# Mutating a minibinder against NusG

The target is the transcription termination/antitermination protein NusG from Bacillota.

Target sequence: MADSAKWYVIHTYSGYENKVANNIETVVENRQMQDQILEVKIPMETVTEIKDNKKRDVERKVFPGYVLVKLAVDVEDGEYVMSDDTWYVIRNTRGVTGFVGPESKPIPLSDEEVLALGVEKRQVEVAYQVGDLVNIIDGPFGDFSGVVEEIDPDKDLVRVTISMFGRETPVEFALDQVELAVD

Starting binder sequence: SKLPREARDILFLAMIAFIAAIGFDNEEGRKKFEKYLKYLEKYLPPEDIEELRRLFESGDKKAMKEFMRKLL

In silico complex, binder last:
């Protein structure tokens, strides 16, 4: 198993993005390459459109003809290197015209680029869990304590029930405004 | 518009670098974007390269996306 995983961009014929993604998934299953070709995604964005005077969110491709693949890689001479088998399988998948990069050299996306495209969500690790007693670090509720009700890392929110003026009140905070209470 | 595939590939990478650069206030993304603009000089007229630079400095994601789509 390789030491790292990186996202790469491949080019496809326009309109072939879903077919290419499905074909890659089929090849991965048929060749048992799940340890080398980890994920395939089509970069999408949500746009709001108005239809019949109603707002609706619609997904569309960011750029037609591009598909993202997460590949197992090794580090050689300070560079990320995919196996020859992985390179060959992807390059020869029907509808793939090649890897994206200057001079057709595959260029891995940085962590920031991956997050910016929304293909992976930031993993926010906090020291507390639902049910824990926590302290509020700052803001108007600074020095209050409460019990964690819900953690939503995707929204950077934690809901804490605090006791205020004899009433239990749920309040939302940023994940970093809350810390596990010290025993 | 009929940019060759090589230019379209680099434009896509430049858009990703831009979004990452403004989302994370990232000097590495600025350097990547300029590197990609250098490659694009072979395919785009100087006024388009300067507009891409201007749009990068503005930080306007919508305007950048719309301009890049016009180049496709």
């Amino acid at each position: 198993m390789a030491d790292s995983a990186k996202w790469y961009v491949i080019h496809t014929y326009s309109g072939y993005e879903n077919k290419v993604a499905n074909n890659i998934e089929t090849v991965v299953e048929n060749r048992q390459m799940q340890d080398q070709i980890l994920e395939v995604k089509i970069p999408m964005e949500t746009v709001t459109e108005i239809k019949d005077n109603k707002k609706r969110d619609v997904e569309r491709k960011v750029f037609p003809g591009y598909v993202l693949v997460k590949l197992a890689v090794d580090v050689e001479d300070g560079e990320y290197v995919m196996s020859d088998d992985t390179w060959y399988v992807i390059r020869n998948t029907r509808g793939v015209t090649g890897f994206v990069g200057p001079e057709s050299k595959p260029i891995p996306l940085s962590d920031e680029e991956v997050l910016a495209l929304g293909v992976e969500k930031r993993q926010v690790e906090v020291a507390y869990q639902v049910g824990d007693l926590v302290n509020i670090i700052d803001g108007p509720f600074g020095d209050f304590s409460g019990v964690v009700e819900e953690i939503d890392p995707d929204k950077d929110l934690v809901r804490v029930t605090i006791s205020m003026f004899g009433r239990e009140t749920p309040v939302e905070f940023a994940l970093d405004q809350v810390e596990l209470a010290v025993d | 518009s009929k940019l060759p595939r090589e230019a379209r590939d680099i434009l896509f990478l430049a858009m990703i670098a831009f979004i990452a650069a403004i989302g994370f206030d990232n000097e590495e993304g600025r350097k990547k974007f300029e590197k990609y603009l250098k490659y694009l000089e072979k395919y785009l007229p100087p006024e388009d390269i300067e507009e891409l630079r201007r749009l990068f400095e503005s930080g306007d994601k919508k305007a950048m996306k719309e301009f890049m789509r016009k180049l496709l």

All structures and effects on binding described here are computer predictions, not measurements.

## The binder's first and second helices

Round 1 tests p.Glu28Val on the starting design, the initial reference, and predicted binding is essentially unchanged. Position 28, on the binder's second helix, makes no lasting contact with NusG as either glutamate or valine, which probably explains the indifference. The reference keeps Glu28.

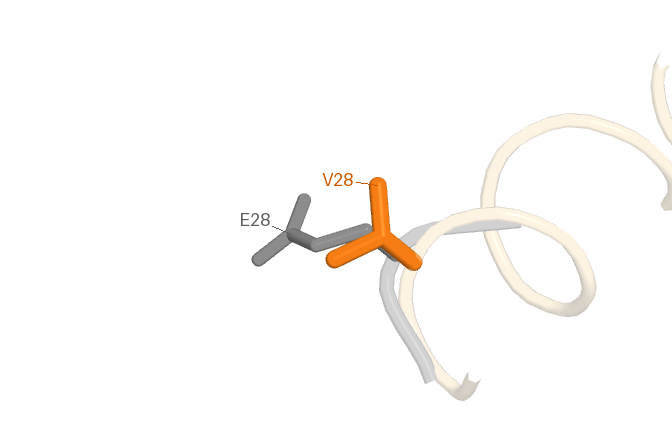
Close-up of p.Glu28Val, with the old side chain gray and the new one orange; target residues, otherwise blue, are too distant to be drawn. Only one of the repeated predictions is pictured each time, with dashes for its possible hydrogen bonds; the description keeps to bonds found in a majority of the models.

In round 2, p.Asp9Tyr is predicted to diminish binding. Asp9, on the binder's first helix, hydrogen-bonds to target Tyr66 through both side chain and backbone. Tyrosine loses those bonds and rests against target His11 and Val100, while binder Arg5 loses contacts with target His11 and Thr97. The bulky ring appears to disrupt a polar site that suits the smaller aspartate.

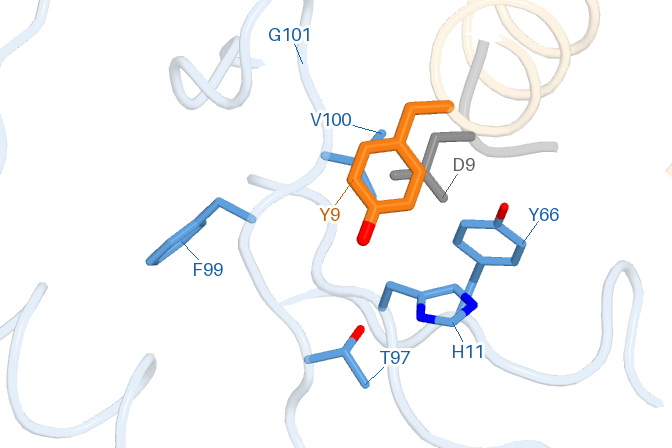
The p.Asp9Tyr mutation among target residues including His11, Tyr66 and Val100.

Round 3 introduces p.Ile16Val, which is predicted to boost binding. Both side chains lie against target Glu113 and Leu117 from the first helix, but binder Leu11 now also meets target Phe63. Trimming a methyl group may let the helix settle more comfortably, although the unchanged partners at position 16 leave the cause uncertain. Val16 enters the reference.

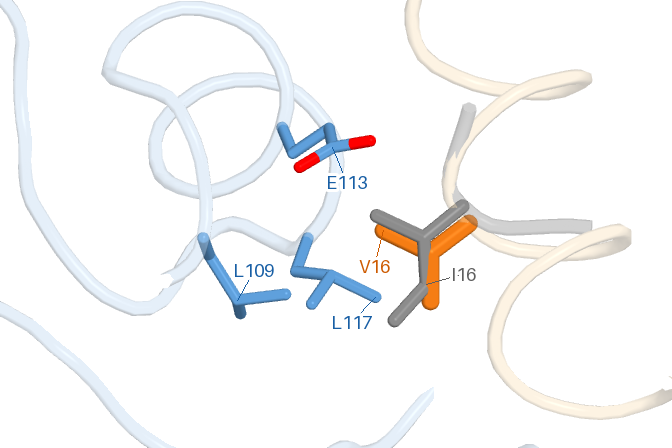
The p.Ile16Val mutation beside target Leu109, Glu113 and Leu117.

## Around target His11 and Tyr66

The pair in round 4, p.Asp9Thr/p.Lys32Arg, is predicted to diminish binding. Binder Thr9 touches target His11, Tyr66 and Val100 without aspartate's hydrogen bonds, whereas Arg32, on the second helix, preserves lysine's salt bridge to target Glu113. The binder shifts, and its Arg5 lets go of the target backbone from Thr97 to Phe99. Position 9 is the likelier cause, but neither mutation is tested alone.

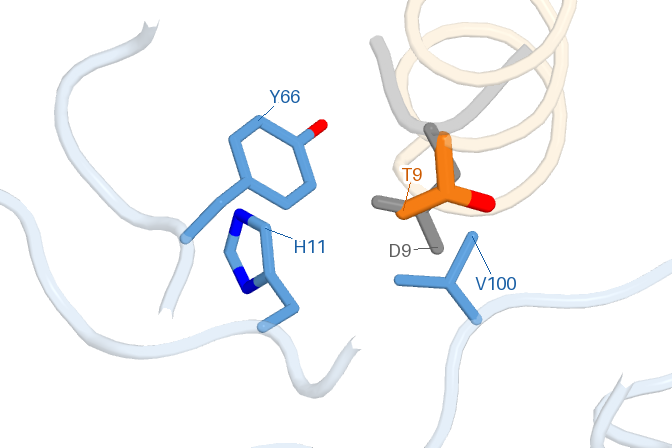
Close-up of p.Asp9Thr with target His11, Tyr66 and Val100.

Round 5, p.Arg8Glu, leaves predicted binding about level. This first-helix residue hydrogen-bonds to target Tyr66 through its own backbone, so the bond can survive a reversal of side-chain charge. Binder Arg5 exchanges its bonds to the target backbone for one to target His11, and binder Ile10 and Tyr39 reach target Pro102. The reference retains Arg8.

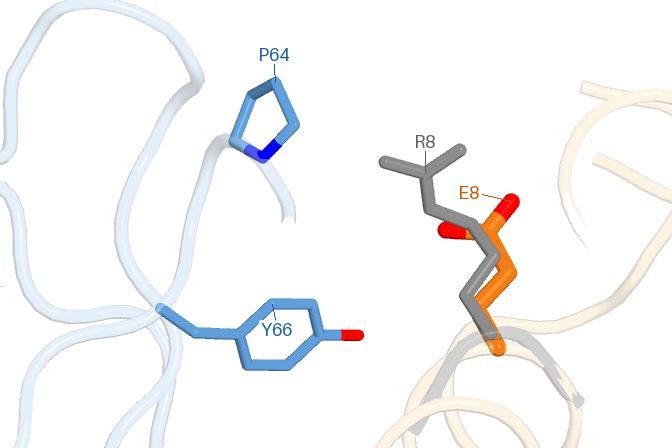
The p.Arg8Glu mutation next to target Pro64 and Tyr66.

In round 6, p.Asp9Leu/p.Arg69Ile is predicted to diminish binding sharply. In the reference, binder Asp9 bonds to target Tyr66, and Arg69, on the binder's fourth helix, bonds to the backbone of target Lys61 and Val62. Neither hydrocarbon replacement can form side-chain hydrogen bonds, so the design may be losing anchors at both sites. The mutant cannot be placed reliably on NusG, leaving its contacts unknown, and the blame cannot be divided between the mutations.

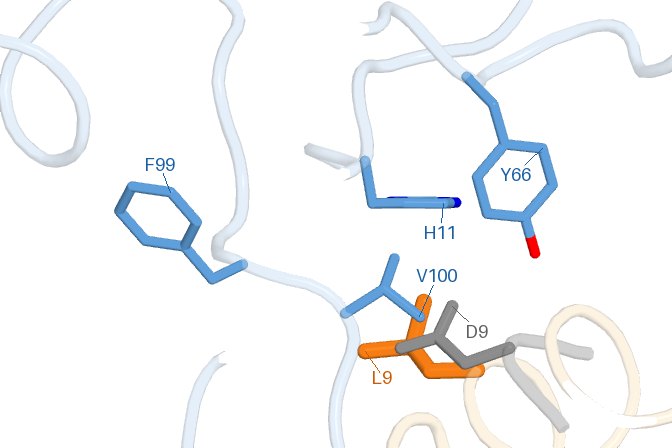
The site of p.Asp9Leu with target His11, Tyr66, Phe99 and Val100.

Round 7 tries p.Arg5Gln, and predicted binding holds steady. Arg5, early in the binder's first helix, lies against target His11 and Thr97 and hydrogen-bonds to the target backbone from Thr97 to Phe99. Glutamine bonds instead to target His11 and Tyr66, which may compensate. Arginine's particular network seems replaceable, though Arg5 stays in the reference.

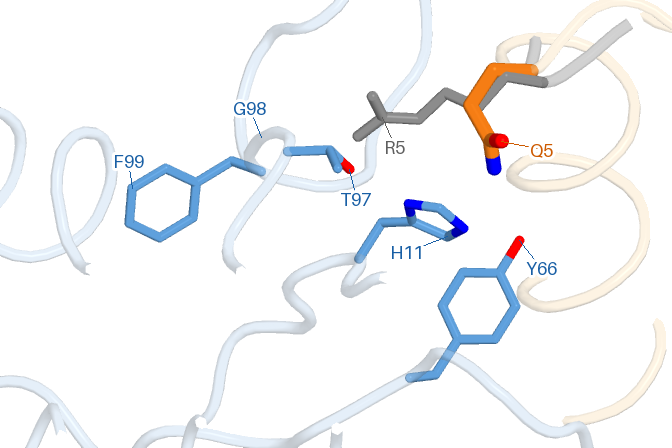
The p.Arg5Gln mutation with target His11, Tyr66 and Thr97 to Phe99.

Round 8 tries p.Arg5Asn, which is predicted to diminish binding. Asparagine still touches target His11 but has neither arginine's hydrogen bonds nor glutamine's. Being one methylene shorter than glutamine, it may leave its polar amide at the interface with no partner in reach.

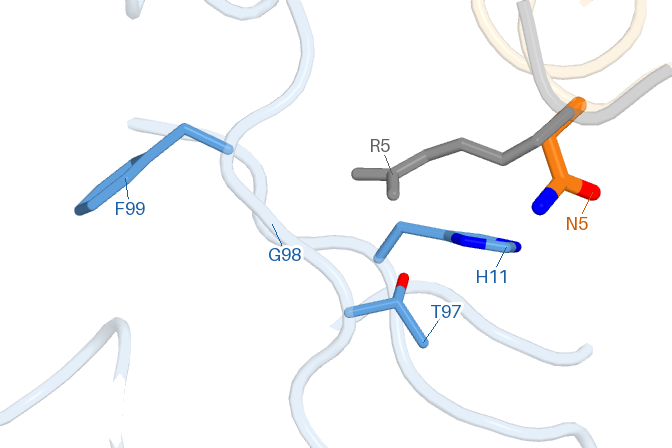
The p.Arg5Asn mutation with target His11 and Thr97 to Phe99.

## The hydrophobic patch at target Phe63

In round 9, p.Phe12Trp is predicted to diminish binding. Phe12, midway along the binder's first helix, nestles against target Val9, Phe63 and Tyr66. Tryptophan keeps these partners and adds target Pro43 and Leu117, but hydrogen bonds break between binder Arg8 and target Tyr66, and between binder Arg5 and target Gly98 and Phe99. The larger ring plausibly nudges the helix out of place, costing more than its extra contact returns.

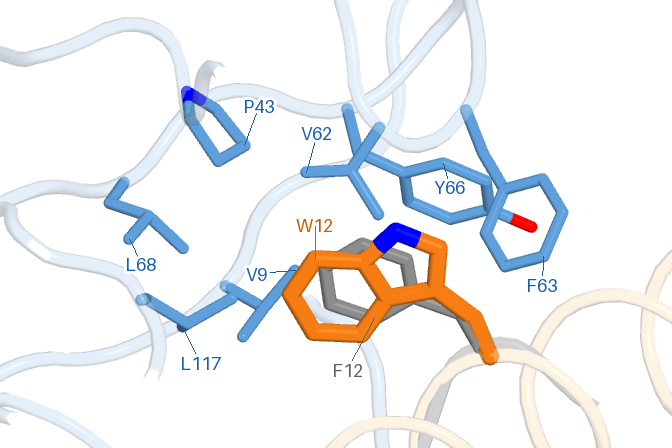
Close-up of p.Phe12Trp among target residues including Val9, Pro43, Phe63, Tyr66 and Leu117.

## The acidic surface at target Glu113 and Asp154

The mutation in round 10, p.Lys32Glu, is predicted to diminish binding. Binder Lys32 forms a salt bridge with target Glu113, while glutamate finds no stable partner. Losing that attraction, and bringing a negative charge near an acidic helix, probably accounts for the result.

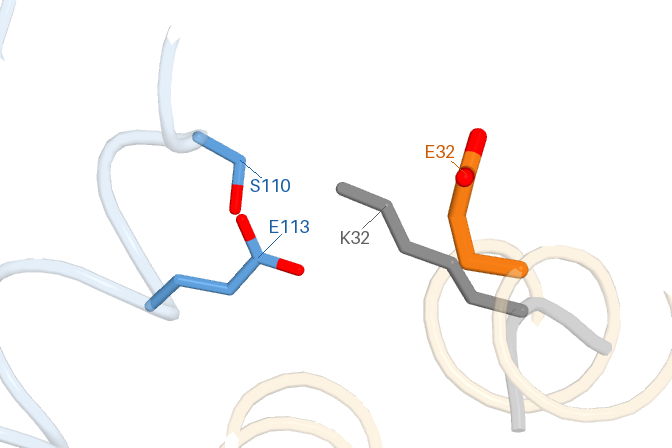
The p.Lys32Glu mutation near target Ser110 and Glu113.

Round 11 brings p.Gly23Lys, which is predicted to boost binding. Gly23, late in the binder's first helix, has no persistent contact with NusG. Lysine extends across target Ala116 and forms a salt bridge with target Asp154, and binder Asn26 gains a hydrogen bond to target Glu112. The benefit could come from charge, from packing or from replacing a flexible glycine in a helix. Lys23 joins Val16 in the reference.

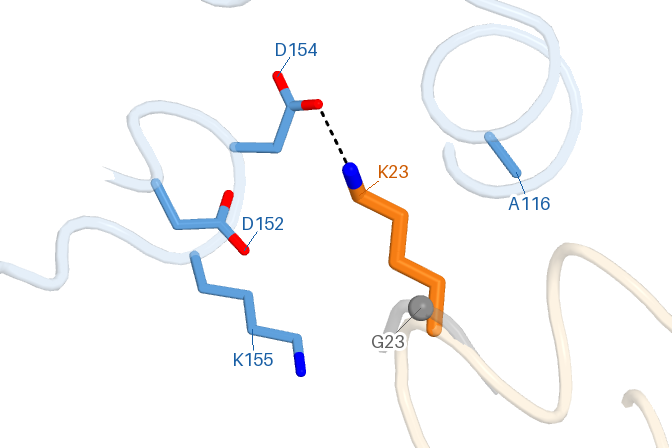
Close-up of p.Gly23Lys with target Ala116, Asp152, Asp154 and Lys155.

With p.Lys23Glu in round 12, predicted binding is about the same. Glutamate loses the salt bridge to target Asp154 but still leans on target Ala116. Since either charge serves, the gain over glycine more likely reflects packing or a steadier helix than the salt bridge. The reference keeps Lys23.

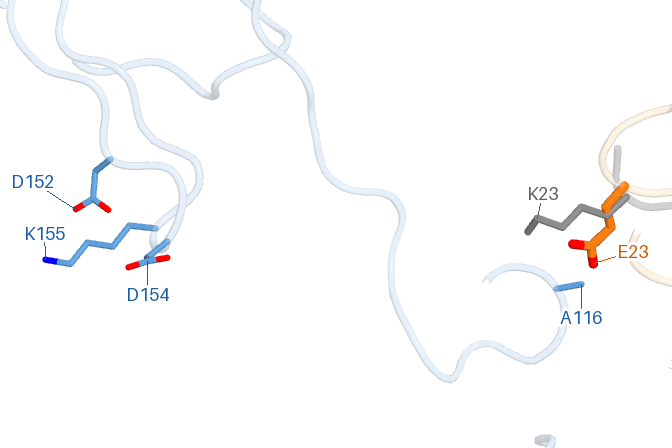
Close-up of p.Lys23Glu with target Ala116, Asp152, Asp154 and Lys155.

## The target strands bearing His11 and Thr97

Round 13 applies p.Asp9Tyr to the updated reference, and it is again predicted to diminish binding. Tyrosine now hydrogen-bonds to target Thr97, yet the bonds to target Tyr66 vanish, and binder Arg5 again loses contacts with target His11 and Thr97. The same result in two backgrounds suggests a local misfit that improvements elsewhere do not relieve.

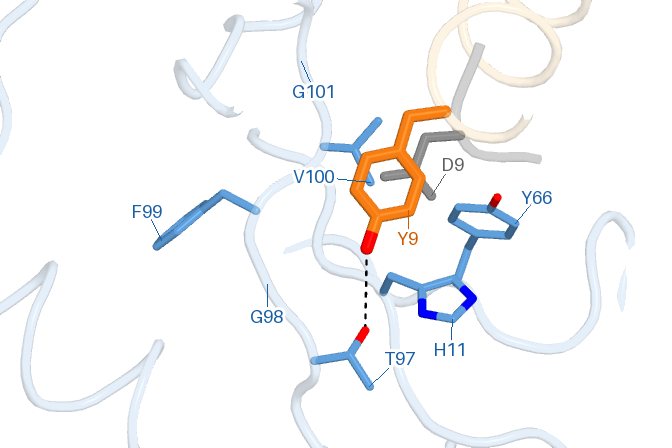
The p.Asp9Tyr mutation among target residues including His11, Tyr66, Thr97 and Val100.

Round 14 combines p.Arg5Leu/p.Leu11Met, with no appreciable change in predicted binding. Binder Leu5 touches target His11 without any of arginine's hydrogen bonds, and Met11, on the same helix, only grazes target Phe63. Unless the mutations offset each other, hydrogen bonds from position 5 are dispensable, and asparagine's earlier problem may be its unpaired polar group or a poorer fit against His11. Neither mutation is kept.

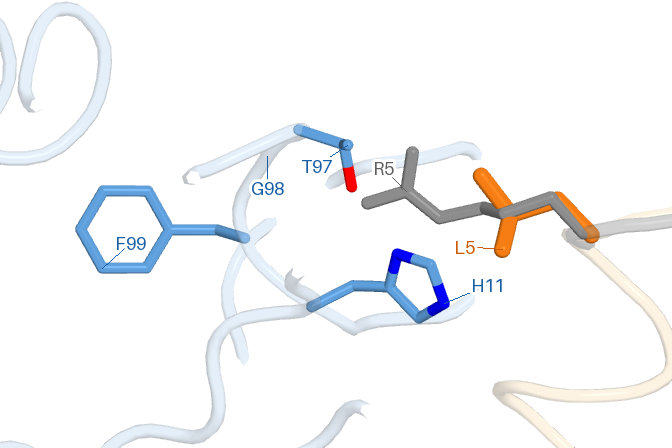
The p.Arg5Leu mutation beside target His11 and Thr97 to Phe99.

## The interface rim and beyond

In round 15, p.Ile10Trp/p.Gly29Glu is predicted to boost binding. On the binder's first helix, Ile10 touches target Pro102, whereas Trp10 has no consistent partner. On the second helix, where Gly29 has none, Glu29 hydrogen-bonds to target Ser110 and lies against target Glu113, despite the nearby negative charges of target Glu112 and Glu113.

The contacts point toward Glu29, and replacing another helical glycine may also help, but no variant separates the two mutations. Both pass into the reference.

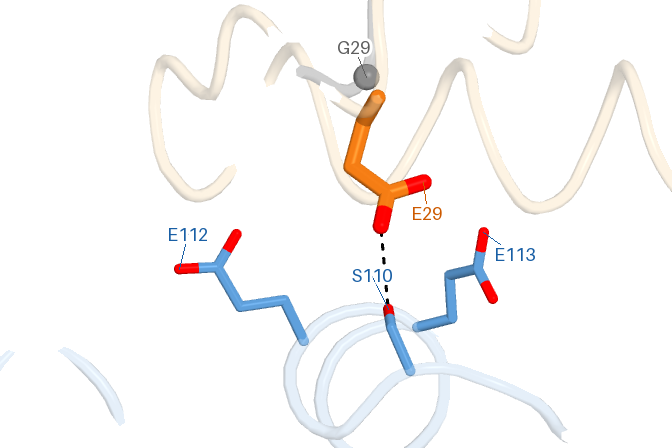
Close-up of p.Gly29Glu with target Ser110, Glu112 and Glu113.

Round 16 tests p.Pro45Ser, which is predicted to be roughly neutral for binding. The position lies in a binder loop, and neither residue engages NusG, consistent with the lack of effect. Pro45 remains.

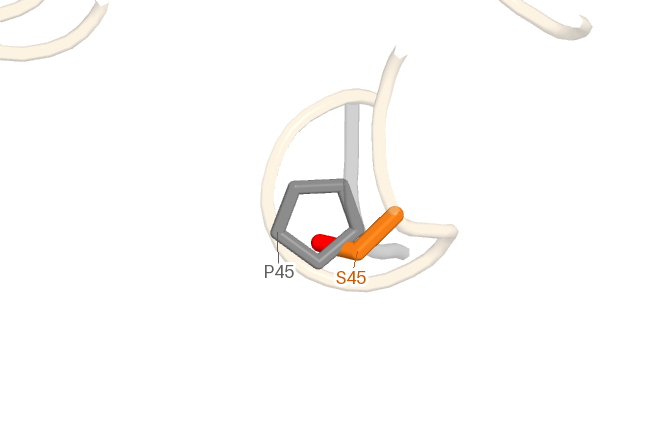
Close-up of p.Pro45Ser, with no target residue near enough to be drawn.

## The whole interface

The best design is the reference from round 15, carrying p.Ile10Trp/p.Ile16Val/p.Gly23Lys/p.Gly29Glu. Together these mutations are predicted to boost binding greatly over the start, and the interface is modelled with confidence.

Final binder sequence: SKLPREARDWLFLAMVAFIAAIKFDNEEERKKFEKYLKYLEKYLPPEDIEELRRLFESGDKKAMKEFMRKLL

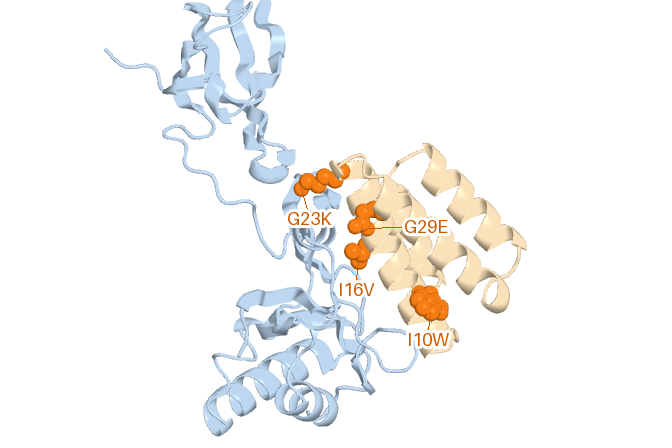
The whole final complex, with the target pale blue, the binder pale orange and the side chains that differ from the start as orange spheres.

The predictions favor a binder whose first helix carries most of the interface with closely fitted side chains. They prefer aspartate at position 9, hydrogen-bonded to target Tyr66; phenylalanine at 12, against target Val9, Phe63 and Tyr66; and the compact valine at 16, against target Glu113 and Leu117. Binder Leu11, Met15, Met68 and Leu72 complete a hydrophobic cluster around target Phe63, while binder Arg69 holds the adjacent target backbone.

Toward the acidic surface, the predictions favor a positive charge at binder position 32 and a side chain of either charge at 23 that reaches target Ala116. Binder Trp10 and Glu29 are favored as a pair. Position 8 tolerates charge reversal, and position 5 accepts arginine, glutamine or, alongside Met11, leucine.

The changes to avoid, by these predictions, are tryptophan at 12, asparagine at 5, glutamate at 32 and replacement of Asp9, since every design tested without that aspartate fares worse.